The site on this DUF1320 domain-containing protein poses a problem of mixed chemistry. Nonpolar helical side chains lie beside acidic residues and the exposed backbone of a loop, so a binder must cover a greasy surface while satisfying the polar groups around it. The binder here is a nanobody (VHH), and numbering runs sequentially along each chain rather than following an antibody scheme.

Target sequence: MTYATLPMLVKRFGEQTLIQLTDRADPPAGEIDGSIVDQELGNTDAVINGYVGNRYRLPLNPLPDMVADLALSIAIYKLHVFAPDQKIKDDYERALKTLKDISDGVAKLDAAGVEPASSGANGVRFIDRERPLTPENLHGFI

Starting nanobody: QVQLVESGGGLVQAEGSLRLSCLVSGDILNYYSAGWYRQAPGKQREFVARITKDGGTDYADSVRGRFTISKDNSKKTLYLQMGSLQPEDTAVYYCRLGATGDYWGQGTQVTVSS

Backbone model:
């Protein structure tokens, strides 16, 4: 299950826009190319997970509404093989900034019950002039 | 991940009827043309019926008048009503979503005994 879905993309951007962005058939099929959309939705999830995974357990549960909004902004931008209009570009850049702020701890995901990344790996903190600087989860697998 | 799940196949006597169903996950049925194809052993997969996004229908000559394609977007289901079945209709039947073949089901066996 991807964070955003085709129905969500259609509701926000319109079916005809998605046909224009994805229908590469010759002659044109007059339909949204589901394989292109599915690929970009998967790619979008990978981007989001790459940012939030150092602070939150994946998969996100419950899925915050803001994450779906971020996914929509990223996916529609990535579906363009040509220059998108300025609002789409701006929304994409804003989405990436939000994700970076989440990754850096400057912002939090806006959802009750979303589980943070395991804090047990970091151990008990001591006040003796040392503080944890970063999560330690990046050493291994998974 | 979109899944198409066919059901309703089985063994039926000649002149009998069957109704095939294809359940579509993901609430996307209304954005695509949809159709049924079939493949008999040792033969190429062949077109059976298609329904467009707007509800227009098209049939292979071999089934015209005997088969009816329909869909119910609220139930996320594509149907093939098959009547006057003959042994040559024996095949694995596949549902398909999309004009370019974006999504296919796993197939359901229809066997028509004489």

All structures and effects on binding are computed, not measured. Each step is compared with the baseline, the best design up to that point.

In the starting model, the nanobody's CDR1 loop lies against target L6, P7 and V10. Residues from all three CDRs meet the target loop around E31, and CDR3 extends to target G34 and D38.

## Step 1: positions 28 and 103

With I28F + Y103H, predicted binding is greatly reduced. In the baseline, CDR1 residue I28 packs against target L6 and P7, while Y103 in CDR3 rests on target G34 and hydrogen-bonds to its backbone and to D38. The variant has no reliable pose. Phenylalanine may be too bulky, or histidine too short, but the effects cannot be separated.

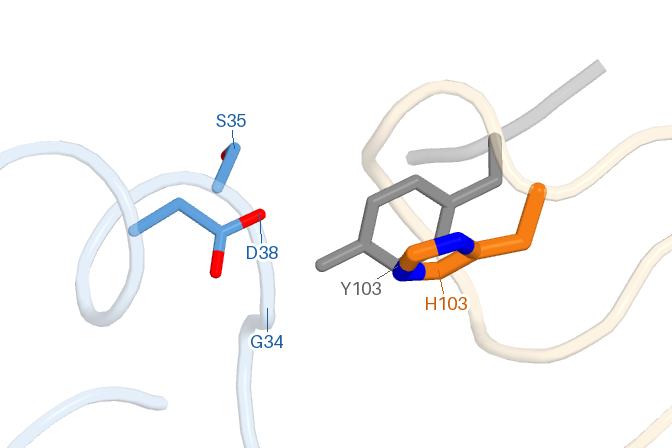
Y103H near target G34, S35 and D38, with the old side chain gray, the new one orange and target residues blue. Each close-up shows one of several predicted models, with close polar atoms joined by dashes; only those that persist from model to model count as bonds in the text.

## Step 2: position 31

Y31D comes out far behind in the prediction. The CDR1 tyrosine covers target L6, P7 and V10, and the model finds no convincing complex without it. Aspartate offers little nonpolar surface and is costly to shield from water, which probably makes it a poor partner for this patch.

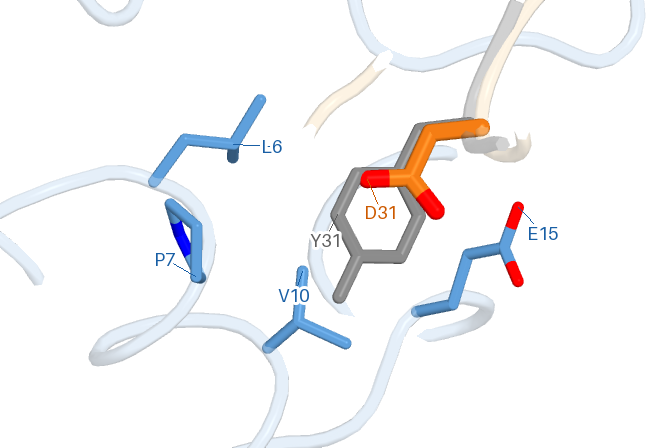
Y31D overlaid on the baseline pose, with target L6, P7, V10 and E15.

## Step 3: positions 27 and 31

D27I + Y31E produces a large predicted loss. Binder D27 only grazes target P7, whereas Y31 covers the nonpolar patch, and the variant cannot be placed with confidence. Another acid at position 31 is a plausible cause, though the change at 27 may contribute.

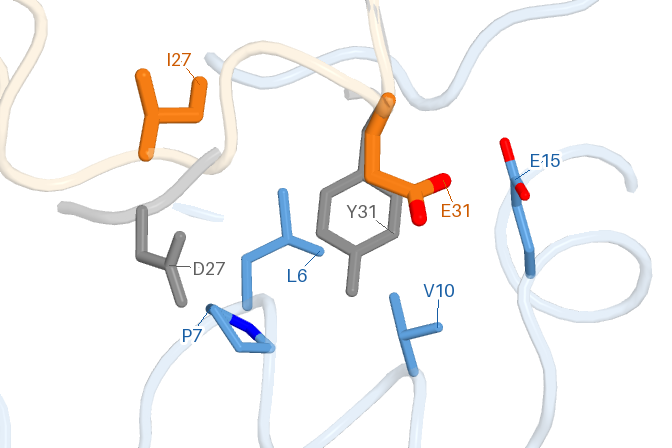
D27I + Y31E overlaid on the baseline pose, with target L6, P7, V10 and E15.

## Step 4: positions 31 and 33

Y31R + S33F is predicted to be very damaging. Besides removing the Y31 ring, it replaces S33 in CDR1, which hydrogen-bonds to target E31 through both backbone and side chain. No dependable pose emerges. Arginine may cover the nonpolar patch poorly, and phenylalanine cannot supply serine's hydroxyl bond.

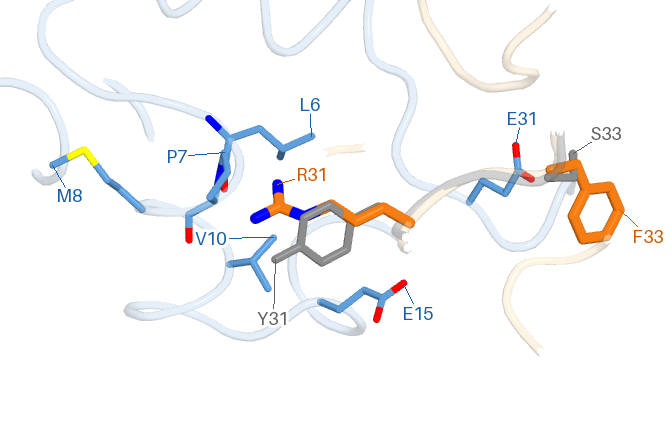
Y31R + S33F overlaid on the baseline pose, with target residues including L6, V10, E15 and E31.

## Step 5: positions 28 and 32

I28P + Y32P sharply reduces predicted binding. Like I28, binder Y32 packs on target L6; it also touches E31 and hydrogen-bonds to the backbone of I32 and G34. The variant's placement is uncertain. Prolines remove much of this side-chain surface and restrict the backbone, so they may also distort CDR1.

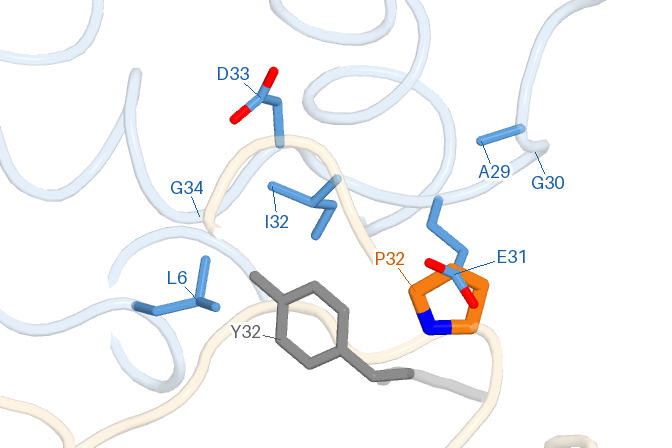
Y32P overlaid on the baseline pose, with target L6 and the stretch from A29 to G34.

## Step 6: positions 28 and 31

I28N + Y31Q falls far behind in the prediction. Both original residues pack on target L6 and P7, and no trustworthy pose is found with amides in their place. Even uncharged polar groups seem ill suited here, although neither change is tested alone.

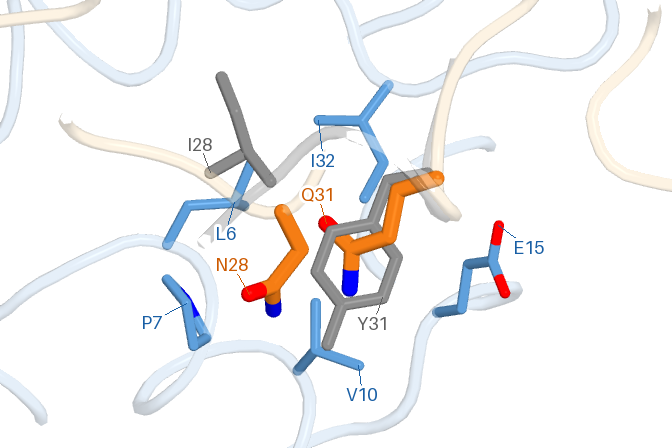
I28N + Y31Q overlaid on the baseline pose, with target L6, P7, V10, E15 and I32.

## Step 7: positions 32 and 98

Y32Q + G98Y brings a large predicted loss. The ring that contacts target L6 is removed, while a bulky one replaces G98, a CDR3 residue that just brushes target E31. The resulting pose is unreliable. Lost packing, crowding at position 98, or both could be responsible.

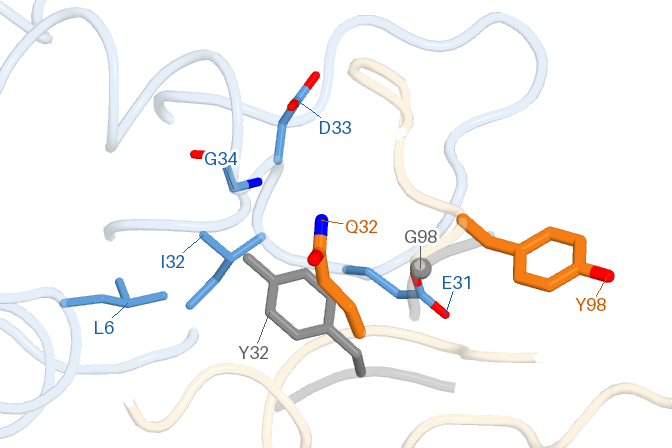
Y32Q + G98Y with target L6, E31, I32, D33 and G34.

## Step 8: positions 33 and 99

S33N + A99R leaves predicted binding essentially unchanged. Binder position 33 and CDR3 position 99 both keep their backbone hydrogen bonds to target E31. The serine's side-chain bond disappears, while arginine adds packing on E31 without a salt bridge. These effects may offset each other, or the backbone bonds may simply matter more. The starting design remains the baseline.

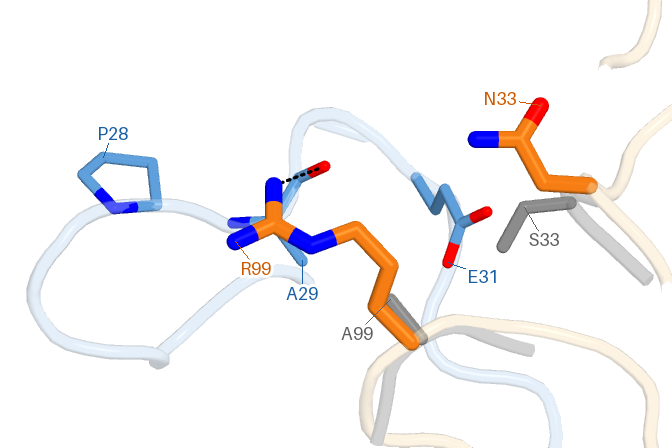
S33N + A99R with target P28, A29 and E31.

## Step 9: positions 28 and 102

With I28L + D102Y, predicted binding is reduced. In the baseline, I28 packs on target L6 and P7, and D102 in CDR3 hydrogen-bonds to the target G34 backbone while sitting near the like-charged D33. Removing that repulsion might be expected to help, yet the variant lacks a credible pose. The contacts do not reveal which change is responsible.

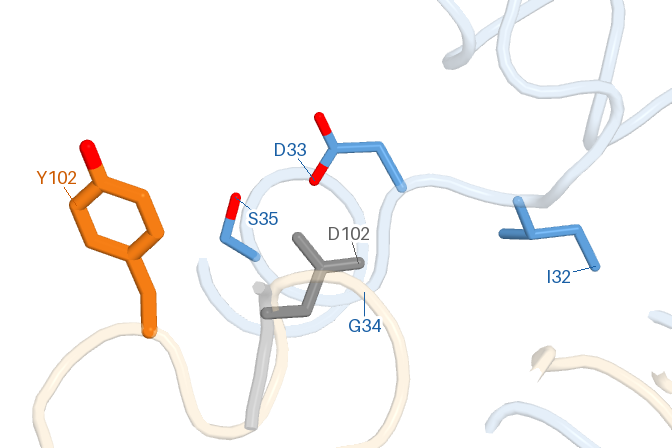
D102Y overlaid on the baseline pose, with target I32, D33, G34 and S35.

## Step 10: position 98

G98A is predicted to be strongly damaging. The glycine makes only marginal contact with target E31, so lost contacts do not explain why the complex becomes uncertain. CDR3 may need a backbone conformation that favors glycine, or have no room for even a methyl group. Either would also fit step 7.

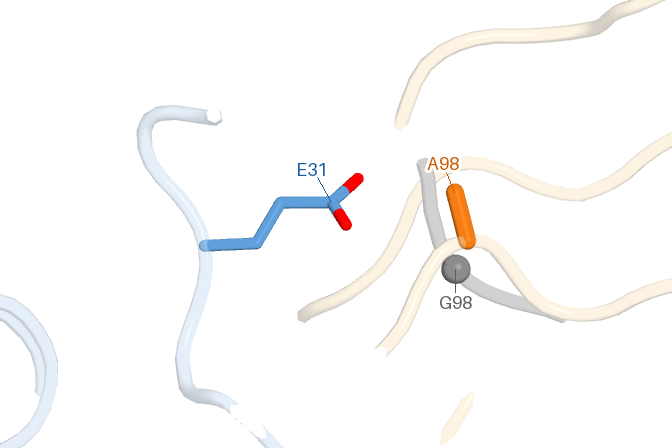
G98A overlaid on the baseline pose, beside target E31.

## Step 11: positions 53 and 102

K53P + D102G comes out far behind in the prediction. K53 in CDR2 forms a salt bridge with target E15, hydrogen-bonds to the G30 backbone and packs on E31. Proline cannot reproduce these polar contacts, and glycine gives up the bond from D102 to target G34. The variant has no well-defined pose; losing the lysine is a likely but unisolated cause.

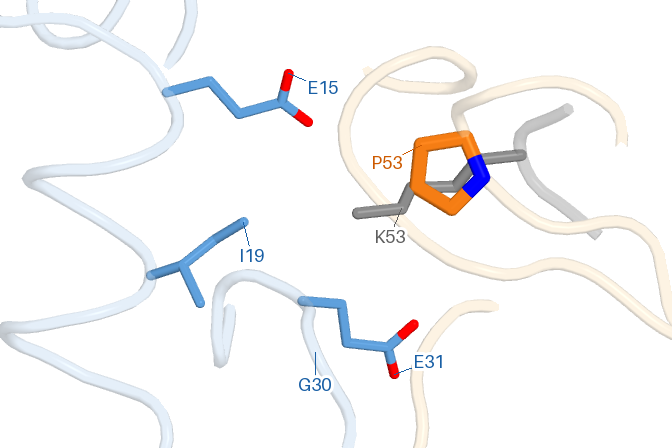
K53P with target E15, I19, G30 and E31.

## Step 12: positions 26 and 102

G26W + D102N yields a large predicted gain and becomes the baseline. Where glycine in CDR1 scarcely reaches target P7, tryptophan packs on T5, L6 and P7. Asparagine keeps the hydrogen bond to the target G34 backbone without placing a negative charge near D33, although binder Y103 loses its own bond to G34. Wider nonpolar coverage and relieved repulsion are both plausible contributors.

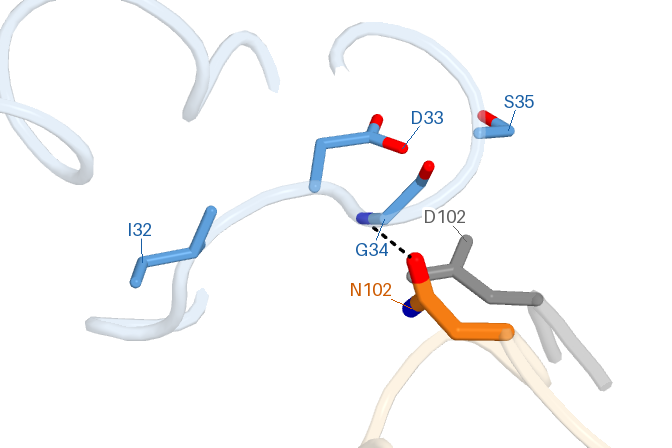
D102N with target I32, D33, G34 and S35.

## Step 13: position 27

D27S greatly reduces predicted binding and is not kept. The aspartate has no persistent contact with the target, yet the serine variant cannot be positioned reliably. The contacts offer no explanation; D27 may help shape CDR1.

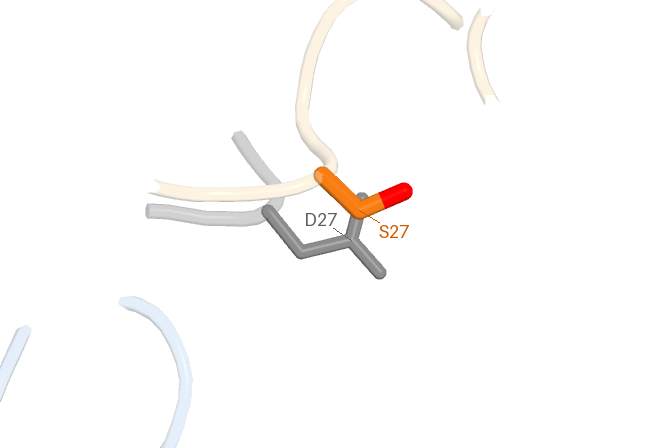
D27S overlaid on the baseline pose, with no target residue close enough to be drawn.

## Step 14: position 32

Y32F is predicted to be advantageous and is carried forward. The ring still packs on target L6 and I32, but loses its contact with E31 and its hydrogen bond to the I32 backbone. Binder Y103 also gains packing on target D38. Together with the proline and glutamine variants, this suggests that the ring is what counts, and that the hydroxyl's bond may not repay the cost of burying it.

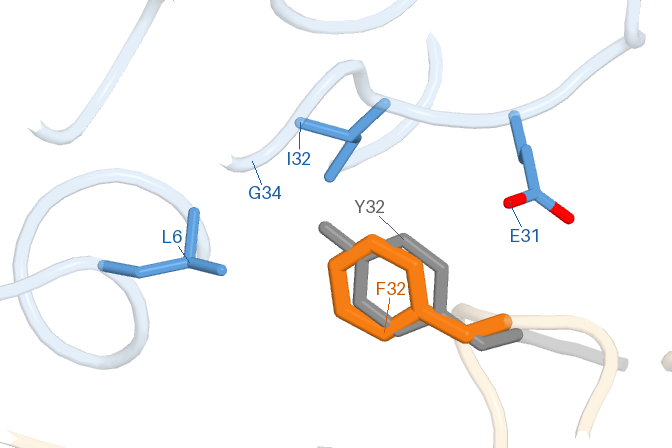
Y32F with target L6, E31, I32 and G34.

## Step 15: positions 102 and 103

With N102Y + Y103R, predicted binding is improved, and both changes are kept. By this point N102 only skims target S35, while Y103 packs on G34 and D38 and hydrogen-bonds to D38. The new Y102 takes over those contacts and also packs on target L6 and S35. R103 makes no lasting contact, and binder A99 gains packing on target E31.

The tyrosine appears better placed at 102, though the pair is tested only together. The predicted loss with Y102 in step 9 arose in a different setting, alongside I28L and with Y103 still present.

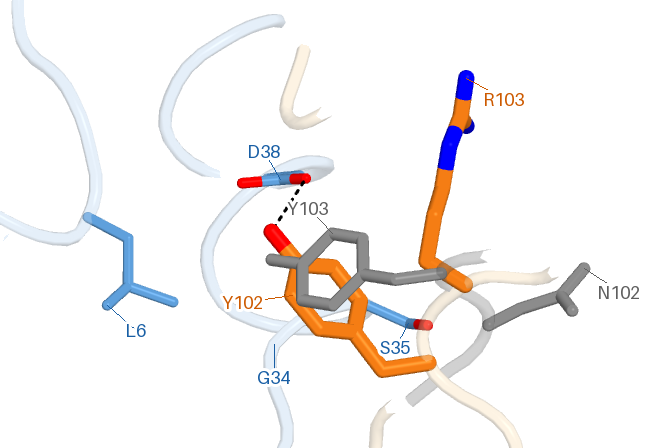
N102Y + Y103R with target L6, G34, S35 and D38.

## The final design

The best design overall carries G26W + Y32F + D102Y + Y103R relative to the start. It comes out far ahead of the starting nanobody in the prediction, with a confidently modelled interface.

Final nanobody: QVQLVESGGGLVQAEGSLRLSCLVSWDILNYFSAGWYRQAPGKQREFVARITKDGGTDYADSVRGRFTISKDNSKKTLYLQMGSLQPEDTAVYYCRLGATGYRWGQGTQVTVSS

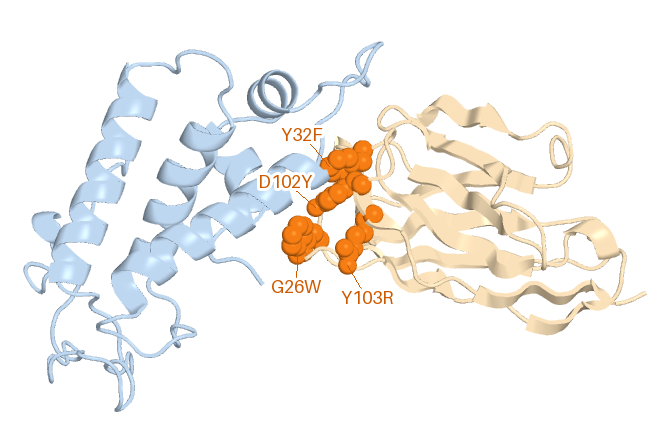
The final complex, with the target pale blue, the binder pale orange and side chains that differ from the start as orange spheres.

## What the target asks of a binder

The predictions favor broad aromatic and aliphatic coverage from CDR1: W26 on target T5 and P7, I28 on P7, Y31 on V10 and E15, and F32 on L6 and I32. In CDR3 they favor a tyrosine at 102, which spans target L6, G34 and S35 and hydrogen-bonds to D38.

The favored design meets the remaining acids with specific polar partners. Binder K53 pairs with target E15 and bonds to the G30 backbone, while the backbones of S33 and A99 hold target E31. Their side chains tolerate the one joint replacement with asparagine and arginine.

The predictions argue against an acid at binder position 31 and, less directly, against other polar replacements or prolines on the CDR1 packing face and a negative charge near target D33. They also favor keeping binder D27 and G98, where even small changes bring large predicted losses despite little direct contact.